The target is a flavodoxin-like fold domain-containing protein from Weeksellaceae.

Target sequence: MNKQIIINGSHHRTGKTTELIKEIYPEITSLKLIDFTIEIYNYDEVYSDKDQFLEIINQILAYDEIIFATPVYWYSMSSLMKIFFDRLTDLIGSQEPIGRKLMGKKVRVITSSIGNHLGENFFLPFEETVTYMHLEYLGGKHYLNKK

Starting minibinder sequence: MAPREALRELVDDARKYSGLPLPDDPEAAYRLLRRRYPRVEIRVFPLRRPEPDHPGAAYSVVVRFQDDAGEAFAALVLVPAEDVPAVLAFLRAQ

Computed backbone of the complex, before any changes:
Amino acid sequence: MNKQIIINGSHHRTGKTTELIKEIYPEITSLKLIDFTIEIYNYDEVYSDKDQFLEIINQILAYDEIIFATPVYWYSMSSLMKIFFDRLTDLIGSQEPIGRKLMGKKVRVITSSIGNHLGENFFLPFEETVTYMHLEYLGGKHYLNKK
Amino acid sequence: MAPREALRELVDDARKYSGLPLPDDPEAAYRLLRRRYPRVEIRVFPLRRPEPDHPGAAYSVVVRFQDDAGEAFAALVLVPAEDVPAVLAFLRAQ
């Protein structure tokens, strides 16, 4: 059984990325990063009591496949998604035992934009990061937004 | 790298995370792990950067151990490209 979870990096709870998710994956659990407080990575890996990064990771642990969904901002992932990706550093440092529970899970990426301004290397940061983390990268797909 | 050496290194890595009192013998330890975590998946990942402490290694061979309750962890061993097929065959045969 391949149990899937969506991590939605949109800065809008009901925007075009959320609409895409509902169209493609209507029955899949979706977490919106905007609903969480995720502090930016710091070198000490010490965060306030309000930080919820590990809460998101612990929810992900129950699933076999992670689908990252993001709009395209300036040829790249959203800033919320990038903050989340930067925090993955904790999982090879201070939180390495949790990182070891993630190894072997599958990753897909979906992204959407109004026009054809997706840079040719848009998916490369996803692929390189998740492969380094020992997650299986299954590929990325770009969709054009509906008007 | 010989398959038995890869198994020893994999088990040494697993000792850090399994929470079990594993036997010193790597083959016995691996069998105990497979009994406690009957859902075993083996995946191969390319190394994106050289590992200075493992010259010649090109891949991580990752073994994910999972029980019926969903408790899981992974252990890994770094393997040169030419040795991966023999290591996989050996780990799967155990």

All structures and binding outcomes here are computed predictions, not measurements.

## Round 1

Q: What comes of changing the binder's tyrosine 17 to phenylalanine, in helix 1?

A: The predicted effect is negative, so Tyr17 stays. It hydrogen-bonds to target Glu96 and rests against Pro97 and Arg100. Losing the hydroxyl may explain the setback, but the variant cannot be placed reliably on the target.

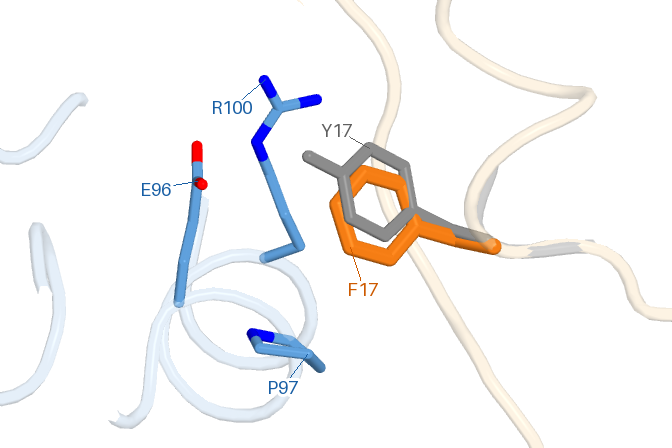
Tyrosine 17 (gray) to phenylalanine (orange), overlaid on the earlier pose, with target Glu96, Pro97 and Arg100 (blue). Here and below, any dashes link polar atoms that lie close in one sampled model; the description keeps to bonds found in a majority of the models.

## Round 2

Q: How does the binder respond to phenylalanine 45 to leucine, in strand 1?

A: The predicted effect is strongly positive, and Leu45 is carried forward. Both side chains lie against target His134, Leu135 and Glu136, so the smaller leucine may simply fit better. Other contacts shift too: binder Lys16 gains a salt bridge to target Glu96, while binder Pro46 leaves target Thr131.

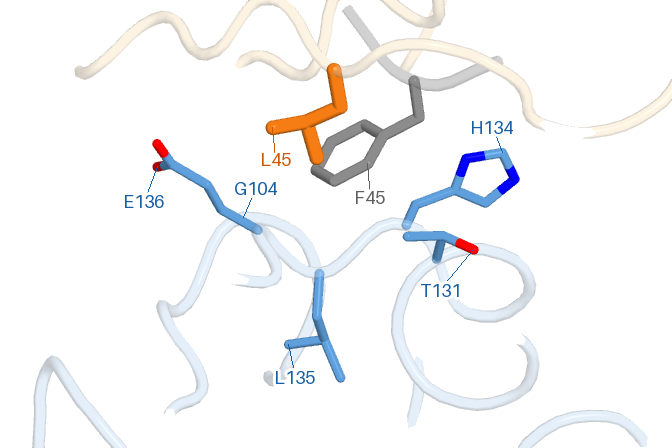
Phenylalanine 45 to leucine, with target His134, Leu135 and Glu136.

## Round 3

Q: What about arginine 64 to leucine, in the binder's second strand?

A: This edit has a large negative predicted effect and is dropped. Arg64 hydrogen-bonds to the backbone of target Lys101 and Met103, whereas leucine only touches Gly104. Binder Ala74 also loses its hydrogen bonds to target Arg100, suggesting that the arginine helps position the neighboring strand.

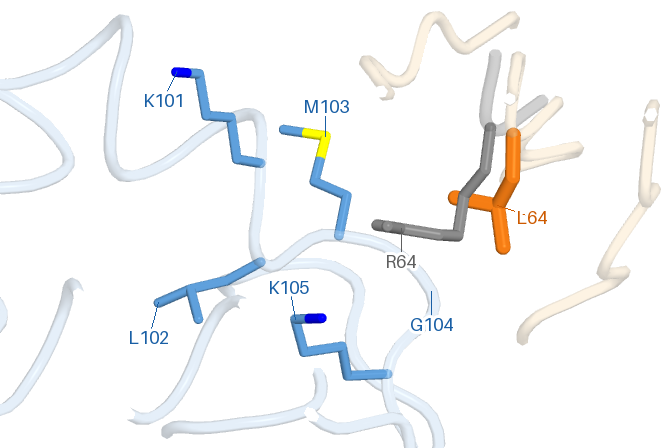
Arginine 64 to leucine, with target Lys101 through Lys105.

## Round 4

Q: Back in strand 1, what does leucine 45 to histidine do?

A: The prediction is strongly negative, and Leu45 remains. No dependable bound structure emerges. Histidine's polar ring is probably a poor substitute for a hydrophobic side chain against target His134, Leu135 and Glu136.

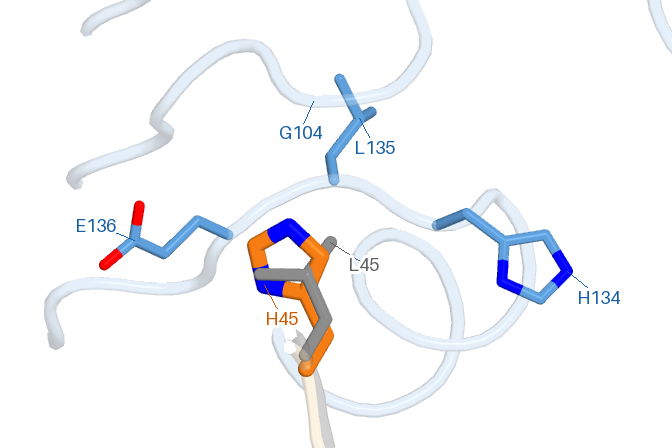
Leucine 45 to histidine, overlaid on the earlier pose, with target His134, Leu135 and Glu136.

## Round 5

Q: What follows from arginine 36 to histidine, in the binder's second helix?

A: The predicted effect is neutral, so Arg36 stays. Neither residue makes lasting contact with the target. The salt bridge from binder Lys16 to target Glu96 disappears without evident cost, which suggests it contributes little.

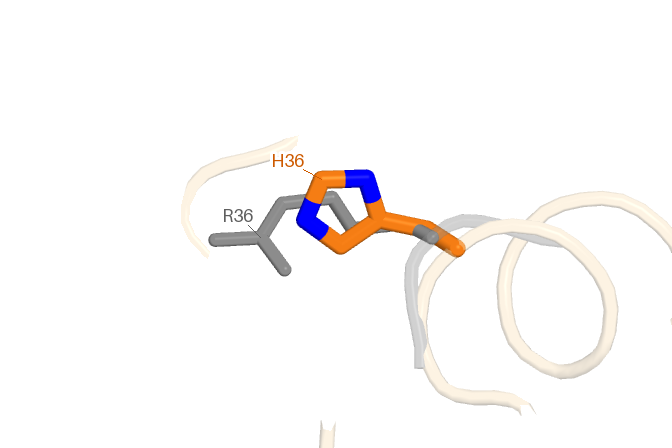
Arginine 36 to histidine, with no target residue near enough to draw.

## Round 6

Q: How does leucine 76 to threonine fare in the binder's third strand?

A: Its predicted effect is strongly negative, and it is discarded. Leu76 nestles against target Met103 and His134. The shorter, more polar threonine probably covers this patch poorly, though the variant's placement is too uncertain to confirm that.

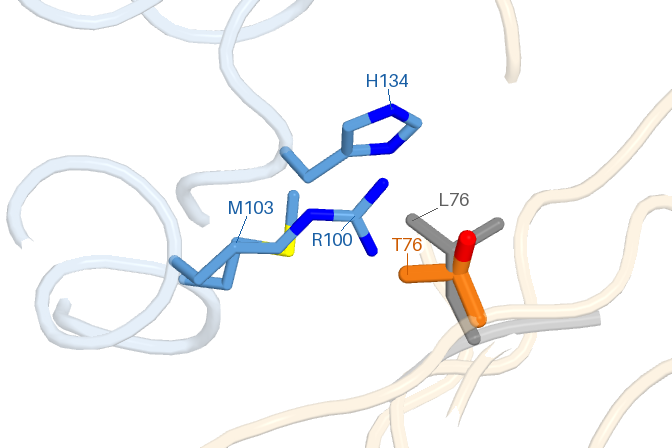
Leucine 76 to threonine, with target Arg100, Met103 and His134.

## Round 7

Q: What happens with leucine 45 to isoleucine, in strand 1?

A: The prediction is essentially unchanged, and the best design so far keeps Leu45. Isoleucine meets the same target residues, His134, Leu135 and Glu136, although binder Lys16 again loses its salt bridge. The site appears to accept either branching pattern in an aliphatic side chain of this size.

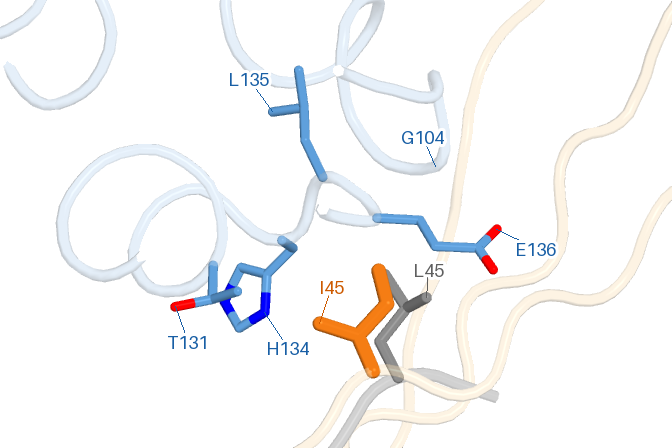
Leucine 45 to isoleucine, with target His134, Leu135 and Glu136.

## Round 8

Q: In strand 3, what is the result of phenylalanine 73 to arginine?

A: A strongly negative predicted effect leaves Phe73 in place. It only grazes target Arg100 and Lys101, and the variant has no reliable bound arrangement, so contacts do not explain the result. Arginine might repel those positive residues or unsettle the binder's own fold.

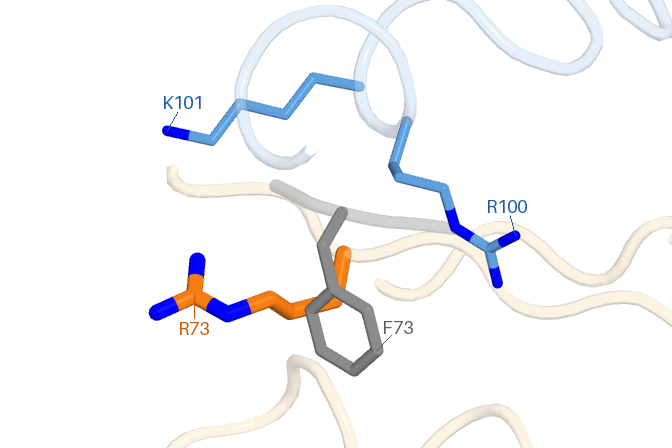
Phenylalanine 73 to arginine, with target Arg100 and Lys101.

## Round 9

Q: Further along strand 3, what does leucine 78 to tyrosine do?

A: The predicted effect is positive, and Tyr78 joins Leu45 in the best design so far. Leucine scarcely reaches target His134, while tyrosine both lies against it and hydrogen-bonds to it. The longer reach and polar tip plausibly account for the gain.

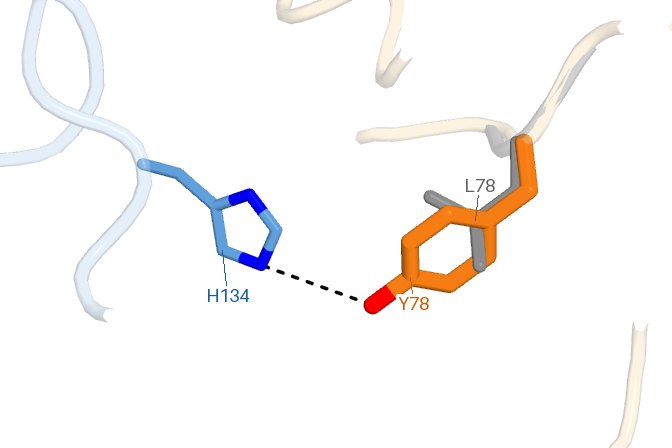
Leucine 78 to tyrosine, with target His134.

## Round 10

Q: How does glutamine 66 to arginine, in strand 2, affect the binder?

A: The prediction is negative, so Gln66 is retained. Glutamine has no consistent target partner, whereas arginine forms a salt bridge with target Asp64. Binder Lys16 loses its bridge, but that also happens in neutral rounds, so the contacts leave the decline unexplained.

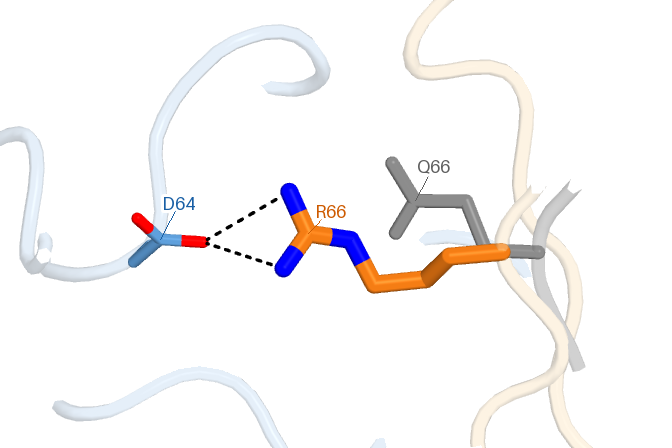
Glutamine 66 to arginine, with target Asp64.

## Round 11

Q: What comes of arginine 49 to histidine, in the binder's loop after strand 1?

A: The edit is predicted to be neutral and is not kept. Arg49 forms a salt bridge with target Glu128, and histidine instead rests against that glutamate and hydrogen-bonds to it. One interaction seems to compensate for the other.

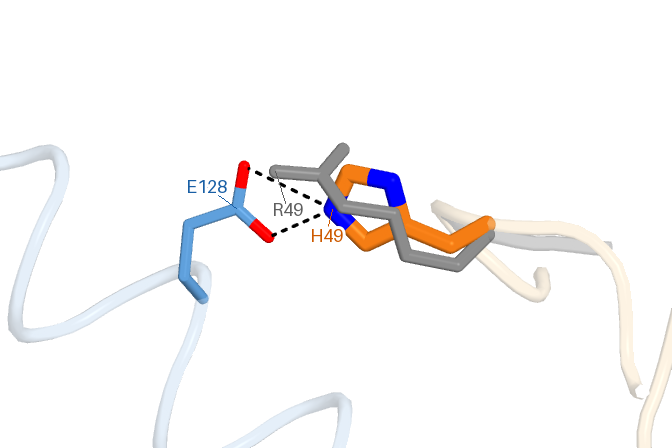
Arginine 49 to histidine, with target Glu128.

## Round 12

Q: With Leu45 and Tyr78 now in the binder, what does tyrosine 17 to phenylalanine do in helix 1?

A: This time the predicted effect is neutral, and Tyr17 stays. Phenylalanine gives up the hydrogen bond to target Glu96 but sits against Glu96, Pro97 and Arg100. The contrast with round 1 suggests that the hydroxyl matters less once the interface has improved elsewhere.

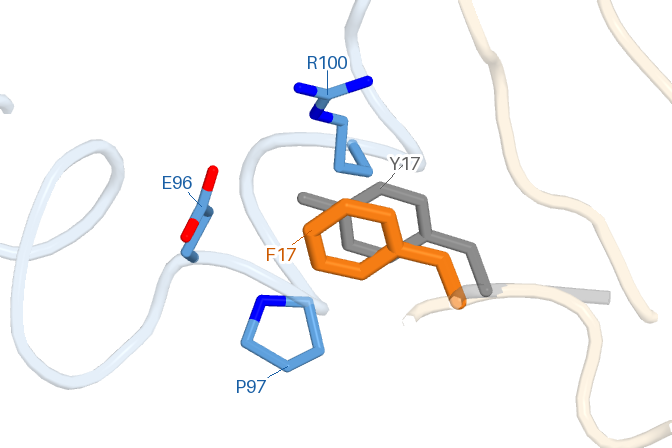
Tyrosine 17 to phenylalanine, with target Glu96, Pro97 and Arg100.

## Round 13

Q: What about arginine 48 to proline, in the loop after strand 1?

A: The predicted effect is large and negative, so Arg48 remains. It forms salt bridges with target Glu127 and Glu128 and lies along both of them and Thr131. Proline keeps only the Thr131 contact. Lost charge pairing is the likely cause, and proline's rigid backbone may also distort the loop.

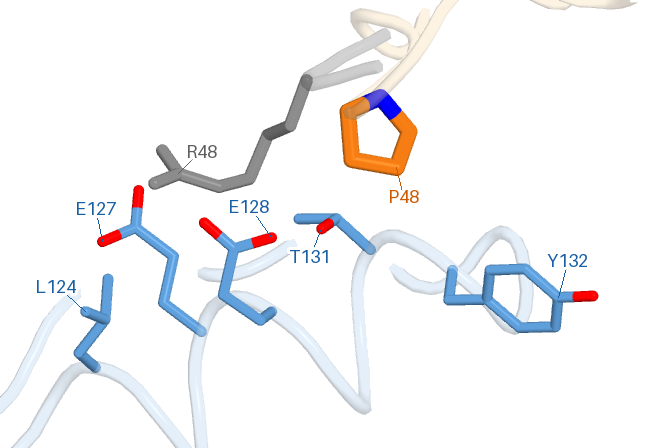
Arginine 48 to proline, with target Glu127, Glu128 and Thr131.

## Round 14

Q: How does tyrosine 78 to glutamine fare in strand 3?

A: The prediction is strongly negative, and Tyr78 is retained. Tyrosine's packing and hydrogen bond with target His134 both vanish, and glutamine finds no stable partner on the target. Polarity alone appears insufficient here.

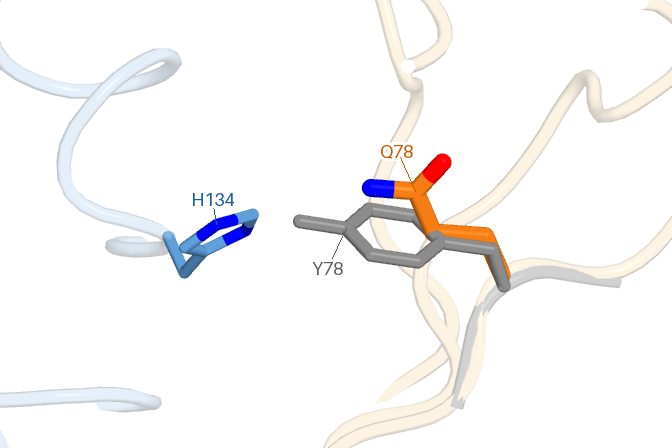
Tyrosine 78 to glutamine, with target His134.

## Round 15

Q: What follows from alanine 72 to glutamine, also in strand 3?

A: This edit has a positive predicted effect and is kept. Alanine only brushes target Lys101. Glutamine settles against it and hydrogen-bonds to target Lys105 and the backbone of Leu61, which probably explains the gain. Binder Arg64 also gains packing against target Lys105, while binder Lys16 loses its salt bridge.

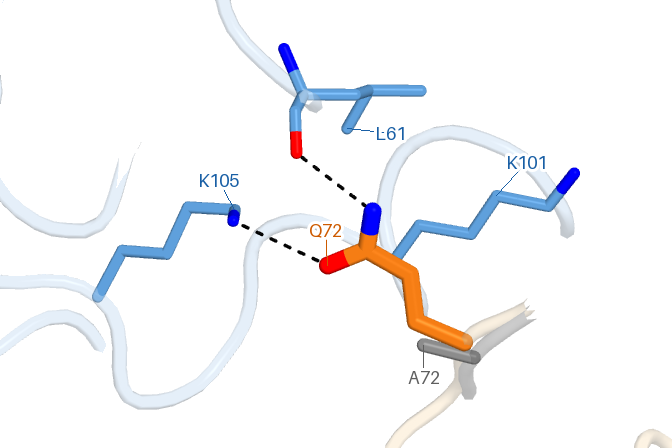
Alanine 72 to glutamine, with target Leu61, Lys101 and Lys105.

## What the predictions favor

The best design overall carries phenylalanine 45 to leucine, leucine 78 to tyrosine and alanine 72 to glutamine. Their combined predicted effect is strongly positive, and the interface is modelled with confidence.

Final sequence: MAPREALRELVDDARKYSGLPLPDDPEAAYRLLRRRYPRVEIRVLPLRRPEPDHPGAAYSVVVRFQDDAGEQFAALVYVPAEDVPAVLAFLRAQ

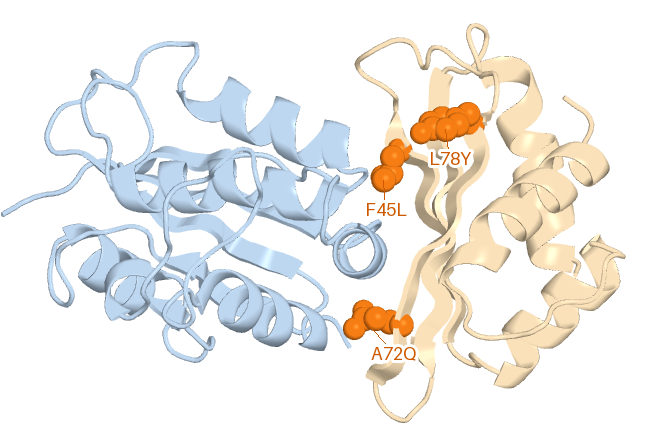
The final complex, with the target pale blue, the binder pale orange and side chains that differ from the start as orange spheres.

The predictions favor a binder that covers the target's surface around Met103 and His134 with leucine or isoleucine at position 45, leucine at 76 and tyrosine at 78. Tyr78 keeps its packing but not its hydrogen bond in the final model, so its ring may matter most.

Around this patch, they favor long polar side chains: binder Arg48 paired with target Glu127 and Glu128, and binder Arg64 and Gln72 bonding to the target's backbone. Binder Asp13 and Ala74 engage target Arg100, though neither is tested by an edit. Binder position 49 accepts arginine or histidine, and position 17 tolerates phenylalanine only in the improved design.

The predictions disfavor histidine at binder position 45, threonine at 76, glutamine at 78, proline at 48 and leucine at 64. They also argue against arginine at 73 or 66, even though the latter adds a salt bridge.